The surface that the binder covered on bacterial holo-[acyl-carrier-protein] synthase was mostly a face of β-strands, with hydrophobic side chains set among serines, a threonine and a few charged residues. The binder was a nanobody (VHH) of 122 residues. All structures and effects on binding were computed rather than measured.

Target sequence: MAMKFIGIGNDIVEIERISKAIGKNGFKERVFTSKEIAQIQEKGDKAESYAGRFSAKEAISKALGTGVRGFNLVDIEILNNSLGKPEVTLKGNLENKNDRFIVDISISHCKEYATAVAIIMEREVK

Starting nanobody: EVQLVESGGGLVQPGRSLTLSCAASGFISSAIFIGWYRQAPGKQRELVAAIVRELTYYADSVKGRFTISRDNAKNSIYLQMNSLRPEDTALYYCALLMKSSSAYFPGFKWYWGQGTQVTVSS

Here is the predicted structure of the unmutated complex.
């Protein structure tokens, strides 16, 4: 299958910074979709889960580079499938890229930090 | 710590083939990104071919001529280069992106080889 390479991005964030931020009015809903929030709450509402997805959304933003503009982090939805694997859906201002882009992410954390890498490729039109 | 050593470069005539090899000192089966880059004199380093999970990428300039592959059992990465052109002349590097194994400090680390020179000249 022929693929076009879009970019690689990474990000690292302090879990405590995200823990404080999600407690402030409006931040959680501006960054995370209602489905993401529901899934994280169902699994214990842990700060590292929010931090992991936050860092992944920032990594995706960096991988998209300067050629894609006018989107918000909530336009990137990251949900774990039944096997626990994160899957990315591009929504809102990114929706027109959802069928063309393959977004692969990997998330890791320790006690203090969450980090993610994103690799984005594009399917070529026949 | 993963070390990468490239081999298989050389001086060849246009139209000929070369196989580049990259030996890794650690397991490559866990690599997030496997790639071959090249840098010609006076130019920026460019991605030539990559493996991401089960998907492959090729730069337009090499598509149909180059094939990336890996052998996880031998911890080796290959670049088969066919129908070589003078424009393919460059220093070729293999690269890996790996998840850190440190429980204390999470992260992702790039590993690069020293490079192997490919020169295509009549």
């Amino acid at each position: 299958m022929a693929m076009k390479f879009i970019g690689i991005g990474n990000d690292i964030v302090e879990i405590e910074r995200i823990s404080k931020a999600i407690g402030k009015n409006g931040f959680k809903e501006r960054v995370f979709t209602s489905k993401e929030i529901a899934q994280i709450q169902e699994k214990g509402d842990k700060a590292e889960s929010y931090a992991g997805r936050f860092s992944a959304k920032e990594a995706i933003s960096k991988a998209l580079g300067t050629g894609v503009r006018g989107f918000n982090l909530v336009d990137i939805e990251i949900l774990n499938n039944s096997l626990g694997k994160p899957e990315v859906t591009l929504k809102g201002n990114l929706e027109n890229k959802n069928d063309r882009f393959i977004v692969d992410i990997s998330i890791s954390h320790c006690k203090e930090y969450a980090t993610a890498v994103a690799i984005i490729m594009e399917r070529e039109v026949k | 710590e993963v070390q990468l050593v490239e081999s298989g470069g050389g001086l060849v005539q246009p139209g000929r083939s070369l196989t580049l090899s990259c030996a890794a000192s650690g397991f490559i089966s866990s690599a997030i990104f496997i790639g071959w880059y090249r840098q010609a004199p006076g130019k920026q380093r460019e991605l030539v071919a990559a493996i991401v999970r089960e998907l492959t990428y090729y730069a337009d300039s090499v598509k149909g001529r180059f094939t990336i592959s890996r052998d996880n059992a031998k911890n080796s990465i290959y670049l088969q280069m066919n129908s070589l052109r003078p424009e393919d002349t460059a220093l070729y590097y293999c690269a890996l992106l790996m998840k850190s194994s440190s429980a204390y400090f999470p992260g992702f680390k790039w590993y690069w080889g020293q490079g192997t020179q490919v020169t295509v000249s009549s």

Numbering runs sequentially along each chain and follows no antibody scheme. At the start, the nanobody's I32, F33, L47, L97 and W110 covered a patch formed by the target's F5, I8, V117 and I119. CDR2 lay against the target's K4, F5, I102, D104, I119 and M121, while CDR3 reached across its S106 and T115 toward C110.

The first candidate carried V52Y in CDR2, and its affinity was estimated to be lower than that of the starting design. V52 had nestled against the target's D104, I119 and M121, and with tyrosine there the nanobody could not be placed reliably. The space probably could not take a large ring.

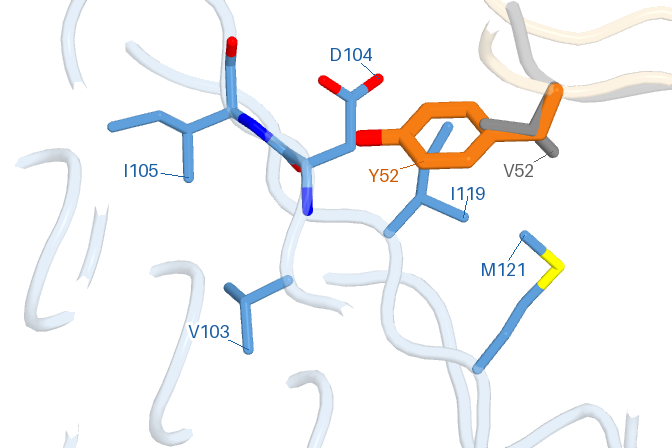
V52Y laid onto the earlier pose near target D104, I119 and M121, with the old side chain gray, the new one orange and target residues blue. Here and below, any dashes link polar atoms that lie close in one sampled model; only those that persist from model to model count as bonds in the text.

L55Y, also in CDR2, likely made the nanobody a tighter binder than the starting design. Both leucine and tyrosine rested on the target's I102 and M121, so the ring may simply have covered the same hydrophobic partners more fully. L55Y was carried forward.

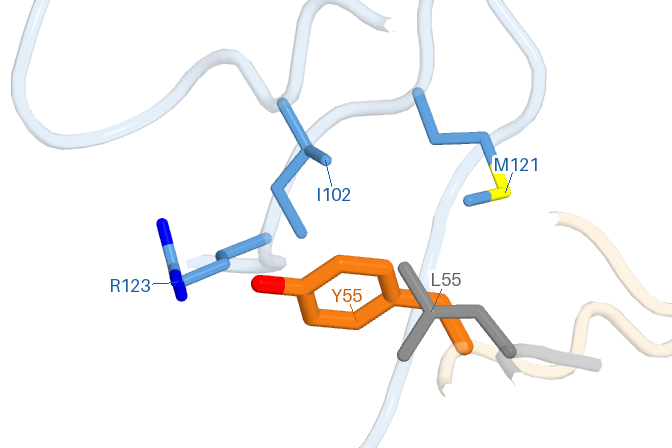
L55Y beside target I102, M121 and R123.

Y55S together with F108Y in CDR3 was expected to weaken the complex greatly relative to the best design so far. No dependable binding geometry emerged. Serine removed the ring from the target's I102 and M121, while tyrosine added a hydroxyl where F108 had lain on the target's S106, I107, T115, A116 and V117. Either could have been responsible.

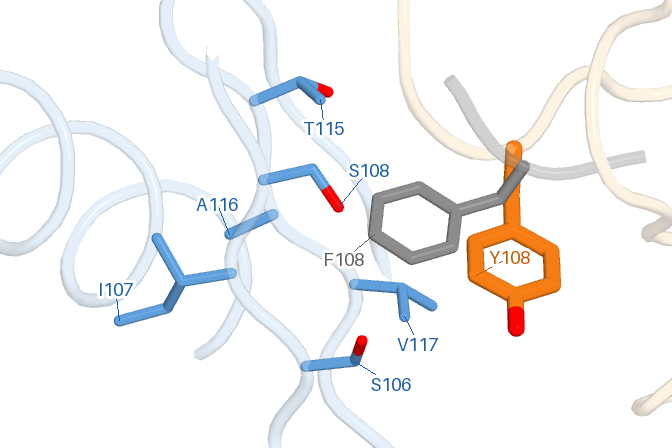
F108Y among target S106 to S108 and T115 to V117.

The Y55I candidate was predicted to engage the target far less strongly than the best design so far. Its position on the target was uncertain, although leucine had earlier sat against the target's I102 and M121. Hydrophobicity alone therefore seemed insufficient, and isoleucine's branch next to the backbone may have fitted poorly.

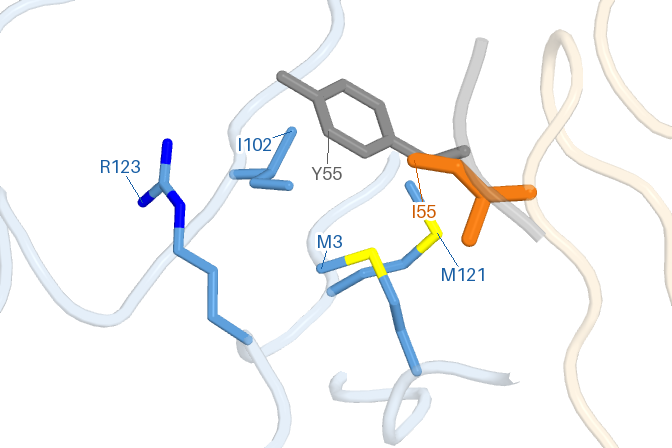
Y55I near target M3, I102, M121 and R123.

With Y55G and the CDR3 substitution P106S, estimated affinity fell far below that of the best design so far. Y55 had covered the target's I102 and M121, and P106 its S108, H109, C110, Y113 and T115, but this candidate found no clear seat. Both substitutions removed nonpolar surface and could have loosened the backbone, and their effects could not be separated.

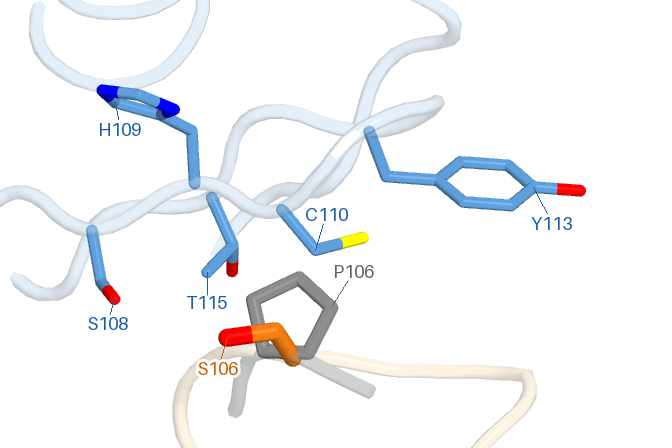
P106S beside target S108, H109, C110, Y113 and T115.

T56V with Y57F, both in CDR2, likely gave a looser binder than the best design so far. T56 had only grazed the target's M3, whereas V56 formed backbone-to-backbone hydrogen bonds with its M1 and M3. F57 kept the tyrosine's contacts with the target's K4 and F5. These contacts did not explain the decline.

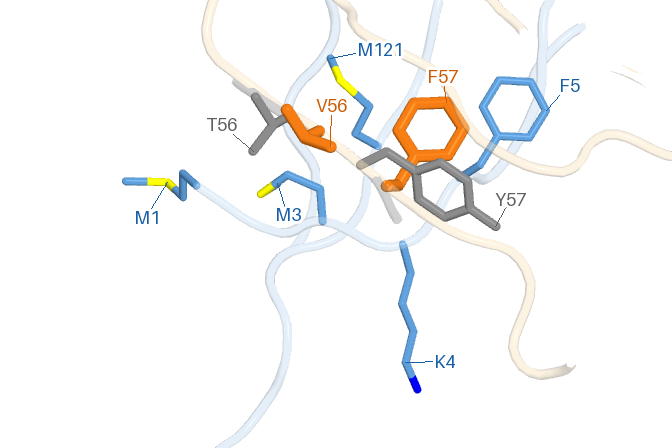
T56V and Y57F with target M1, M3, K4, F5 and M121.

P106V was expected to leave the complex about as stable as that of the best design so far. Valine met the same target residues as proline, namely S108, H109, C110, Y113 and T115, which suggested that a compact nonpolar side chain could serve without the ring. Proline was retained.

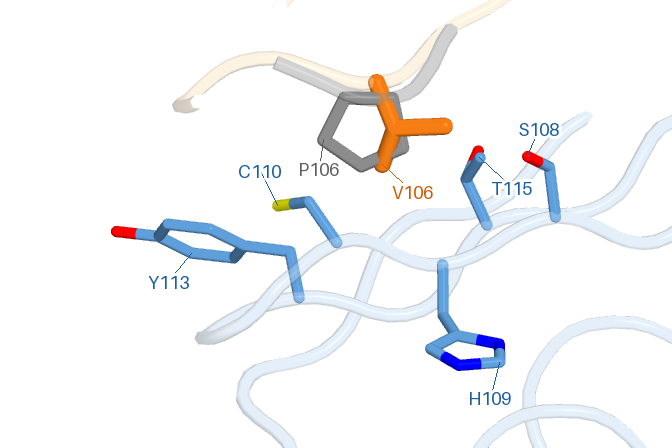
P106V against target S108, H109, C110, Y113 and T115.

The candidate combining L97I and Y104K in CDR3 was modelled as engaging the target more strongly than the best design so far. Position 97 shifted its contact from the target's V117 to I8. Y104 had lacked a lasting partner, whereas K104 brushed the target's C110, and the nanobody's F108 gained contact with the target's S108. Neither substitution was tested alone, and both were carried forward with L55Y.

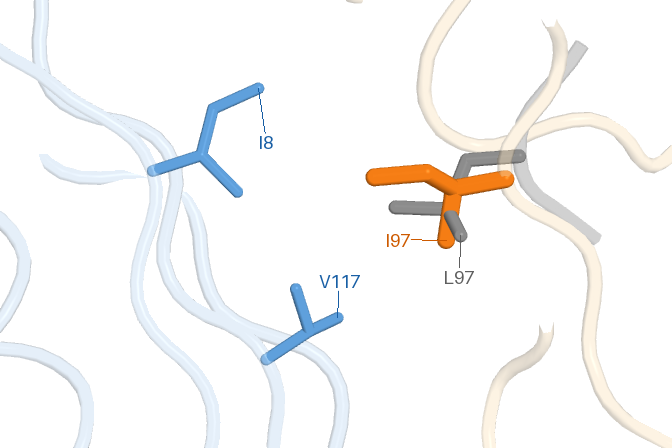
L97I near target I8 and V117.

The K104F candidate's affinity was estimated to be lower than that of this new best design. Lysine's faint contact with the target's C110 disappeared, and phenylalanine found no consistent partner. A charged side chain may have suited this apparently exposed position better than an aromatic one, though so small a contact change offered little explanation.

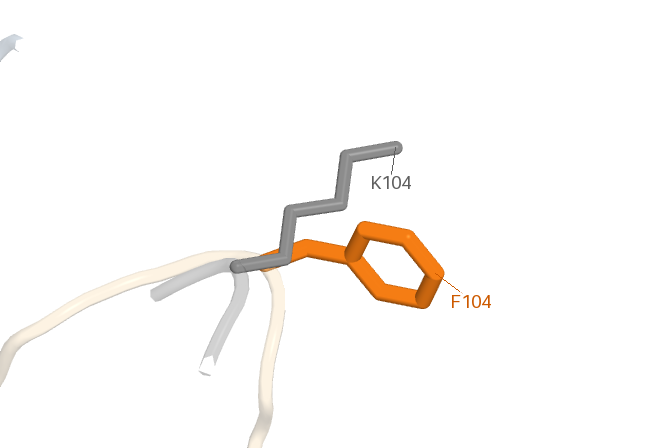
K104F, with no target residue close enough to be drawn.

I32Y in CDR1 with R53Y in CDR2 likely made the nanobody a far looser binder than the best design so far. I32 had touched the target's S106 and V117, and R53 had formed a salt bridge with its D104. The altered complex could not be modelled with confidence. Crowding at 32, the lost charge pair or both were plausible causes.

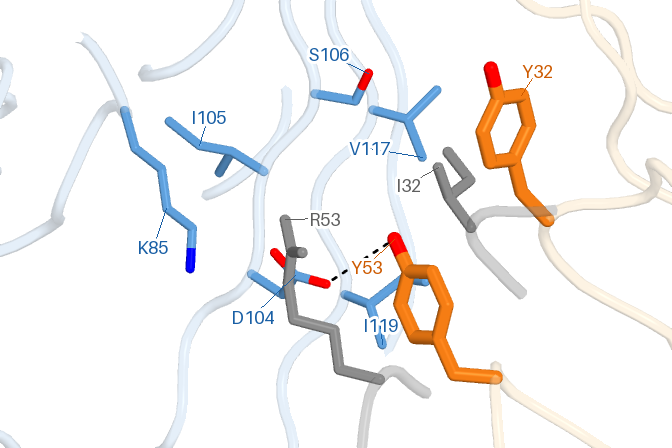
I32Y and R53Y near target K85, D104, S106, V117 and I119.

I32L was expected to leave the strength of the complex essentially unchanged. Leucine stayed against the target's S106 but gave up V117, so that particular contact appeared dispensable when the side chain remained aliphatic and of similar size. The best design so far kept isoleucine.

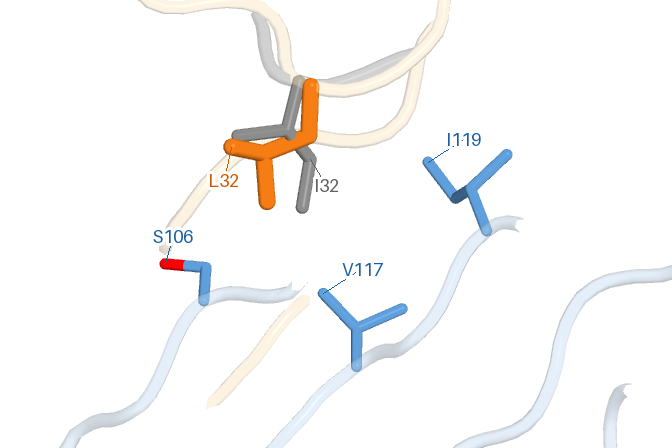
I32L beside target S106, V117 and I119.

The candidate with R53N and Y55R was predicted to engage the target much less strongly than the best design so far. N53 made a hydrogen bond to the target's D104, and R55 took over the salt bridge, keeping the target's I102 but leaving its M3 and M121. The nanobody's Y57 picked up M121, while its F33 and F108 lost the target's F5 and S108, respectively. Relocating the positive charge apparently could not replace the original arrangement of arginine and ring.

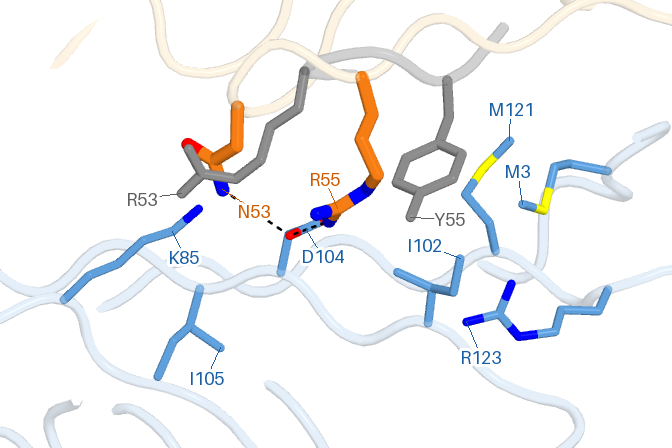
R53N and Y55R among target M3, K85, I102, D104 and M121.

For Y55D, estimated affinity was far lower than that of the best design so far. Tyrosine had lain against the target's M3, I102 and M121, and no trustworthy placement was found with aspartate. A short, charged side chain was probably a poor match for that nonpolar cluster.

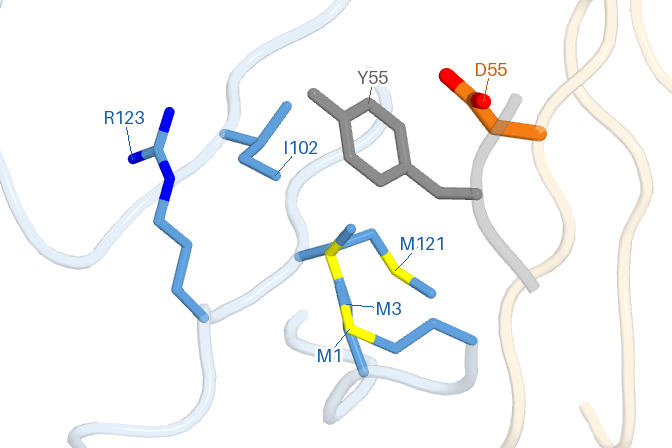
Y55D near target M3, I102, M121 and R123.

R53F likely produced a much looser binder than the best design so far, and how it sat on the target remained unresolved. Phenylalanine removed a positive charge from near the target's like-charged K85, but it could not pair with the target's D104. This single substitution suggested that the salt bridge outweighed any repulsion.

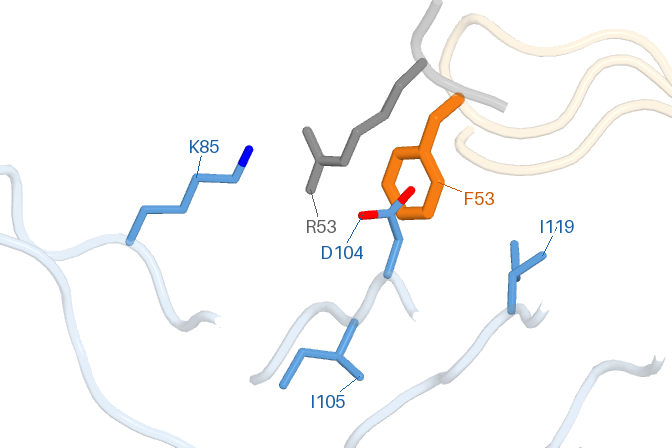
R53F beside target K85, D104, I105 and I119.

R53S with Y55L was expected to weaken the complex severely compared with the best design so far. Serine offered the target's D104 a hydrogen bond in place of the salt bridge, while leucine still reached its M3, I102 and M121. The nanobody's F33 and F108 again lost the target's F5 and S108. Leucine had already ranked below tyrosine, so both substitutions may have contributed.

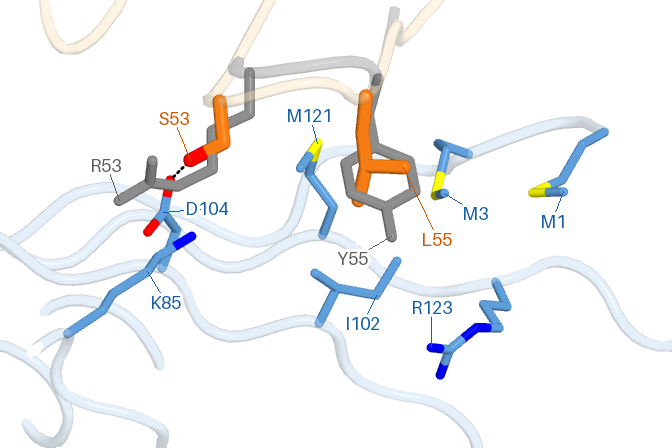
R53S and Y55L with target M3, K85, I102, D104 and M121.

The G107Q candidate, altered in CDR3, was computed to engage the target more strongly than the best design so far. Glycine had skimmed the target's T115, and glutamine added only a light touch on its I12. Nearby, the nanobody's F105 gained the target's C110, and P106 traded contacts with the target's H109, C110 and Y113 for a backbone hydrogen bond to its S108. The benefit may thus have come from the loop settling differently. G107Q was kept.

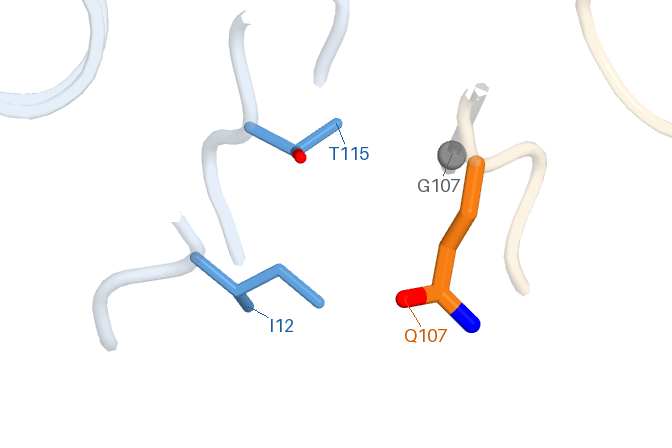
G107Q near target I12 and T115.

The best design overall carried L55Y, L97I, Y104K and G107Q. Its predicted binding ranked far above that of the start, and its interface was modelled with confidence.

Final nanobody: EVQLVESGGGLVQPGRSLTLSCAASGFISSAIFIGWYRQAPGKQRELVAAIVREYTYYADSVKGRFTISRDNAKNSIYLQMNSLRPEDTALYYCALIMKSSSAKFPQFKWYWGQGTQVTVSS

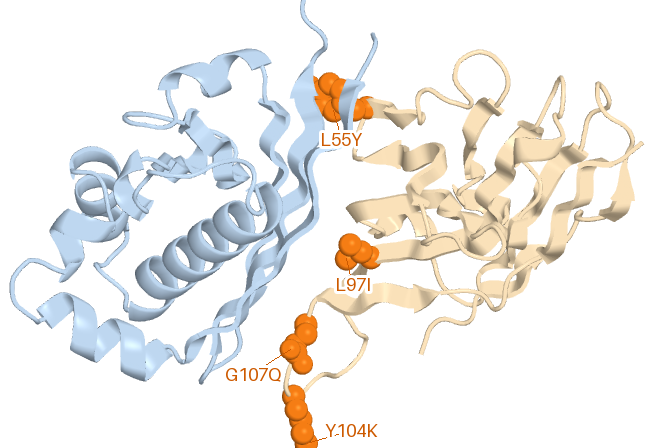
The whole final complex, with the target pale blue, the nanobody pale orange and side chains that differ from the start as orange spheres.

Against this target, the predictions favored a closely fitted CDR2: a small hydrophobic valine at 52, arginine at 53 to pair with the target's D104, and tyrosine at 55 over its M3, I102 and M121. Around these, the nanobody's F33, L47, Y57, I97 and W110 covered the target's F5 and I8 region, and F108 spanned the strands bearing its S106 and V117, although none of these was varied alone. Isoleucine or leucine served at 32, and proline or valine at 106, the latter tested only before G107Q. Lysine was preferred to phenylalanine at 104, and glutamine to glycine at 107. The predictions disfavored a bulky ring at 52, isoleucine or aspartate at 55, the pairing of T56V with Y57F, and every candidate that gave up R53 or Y55.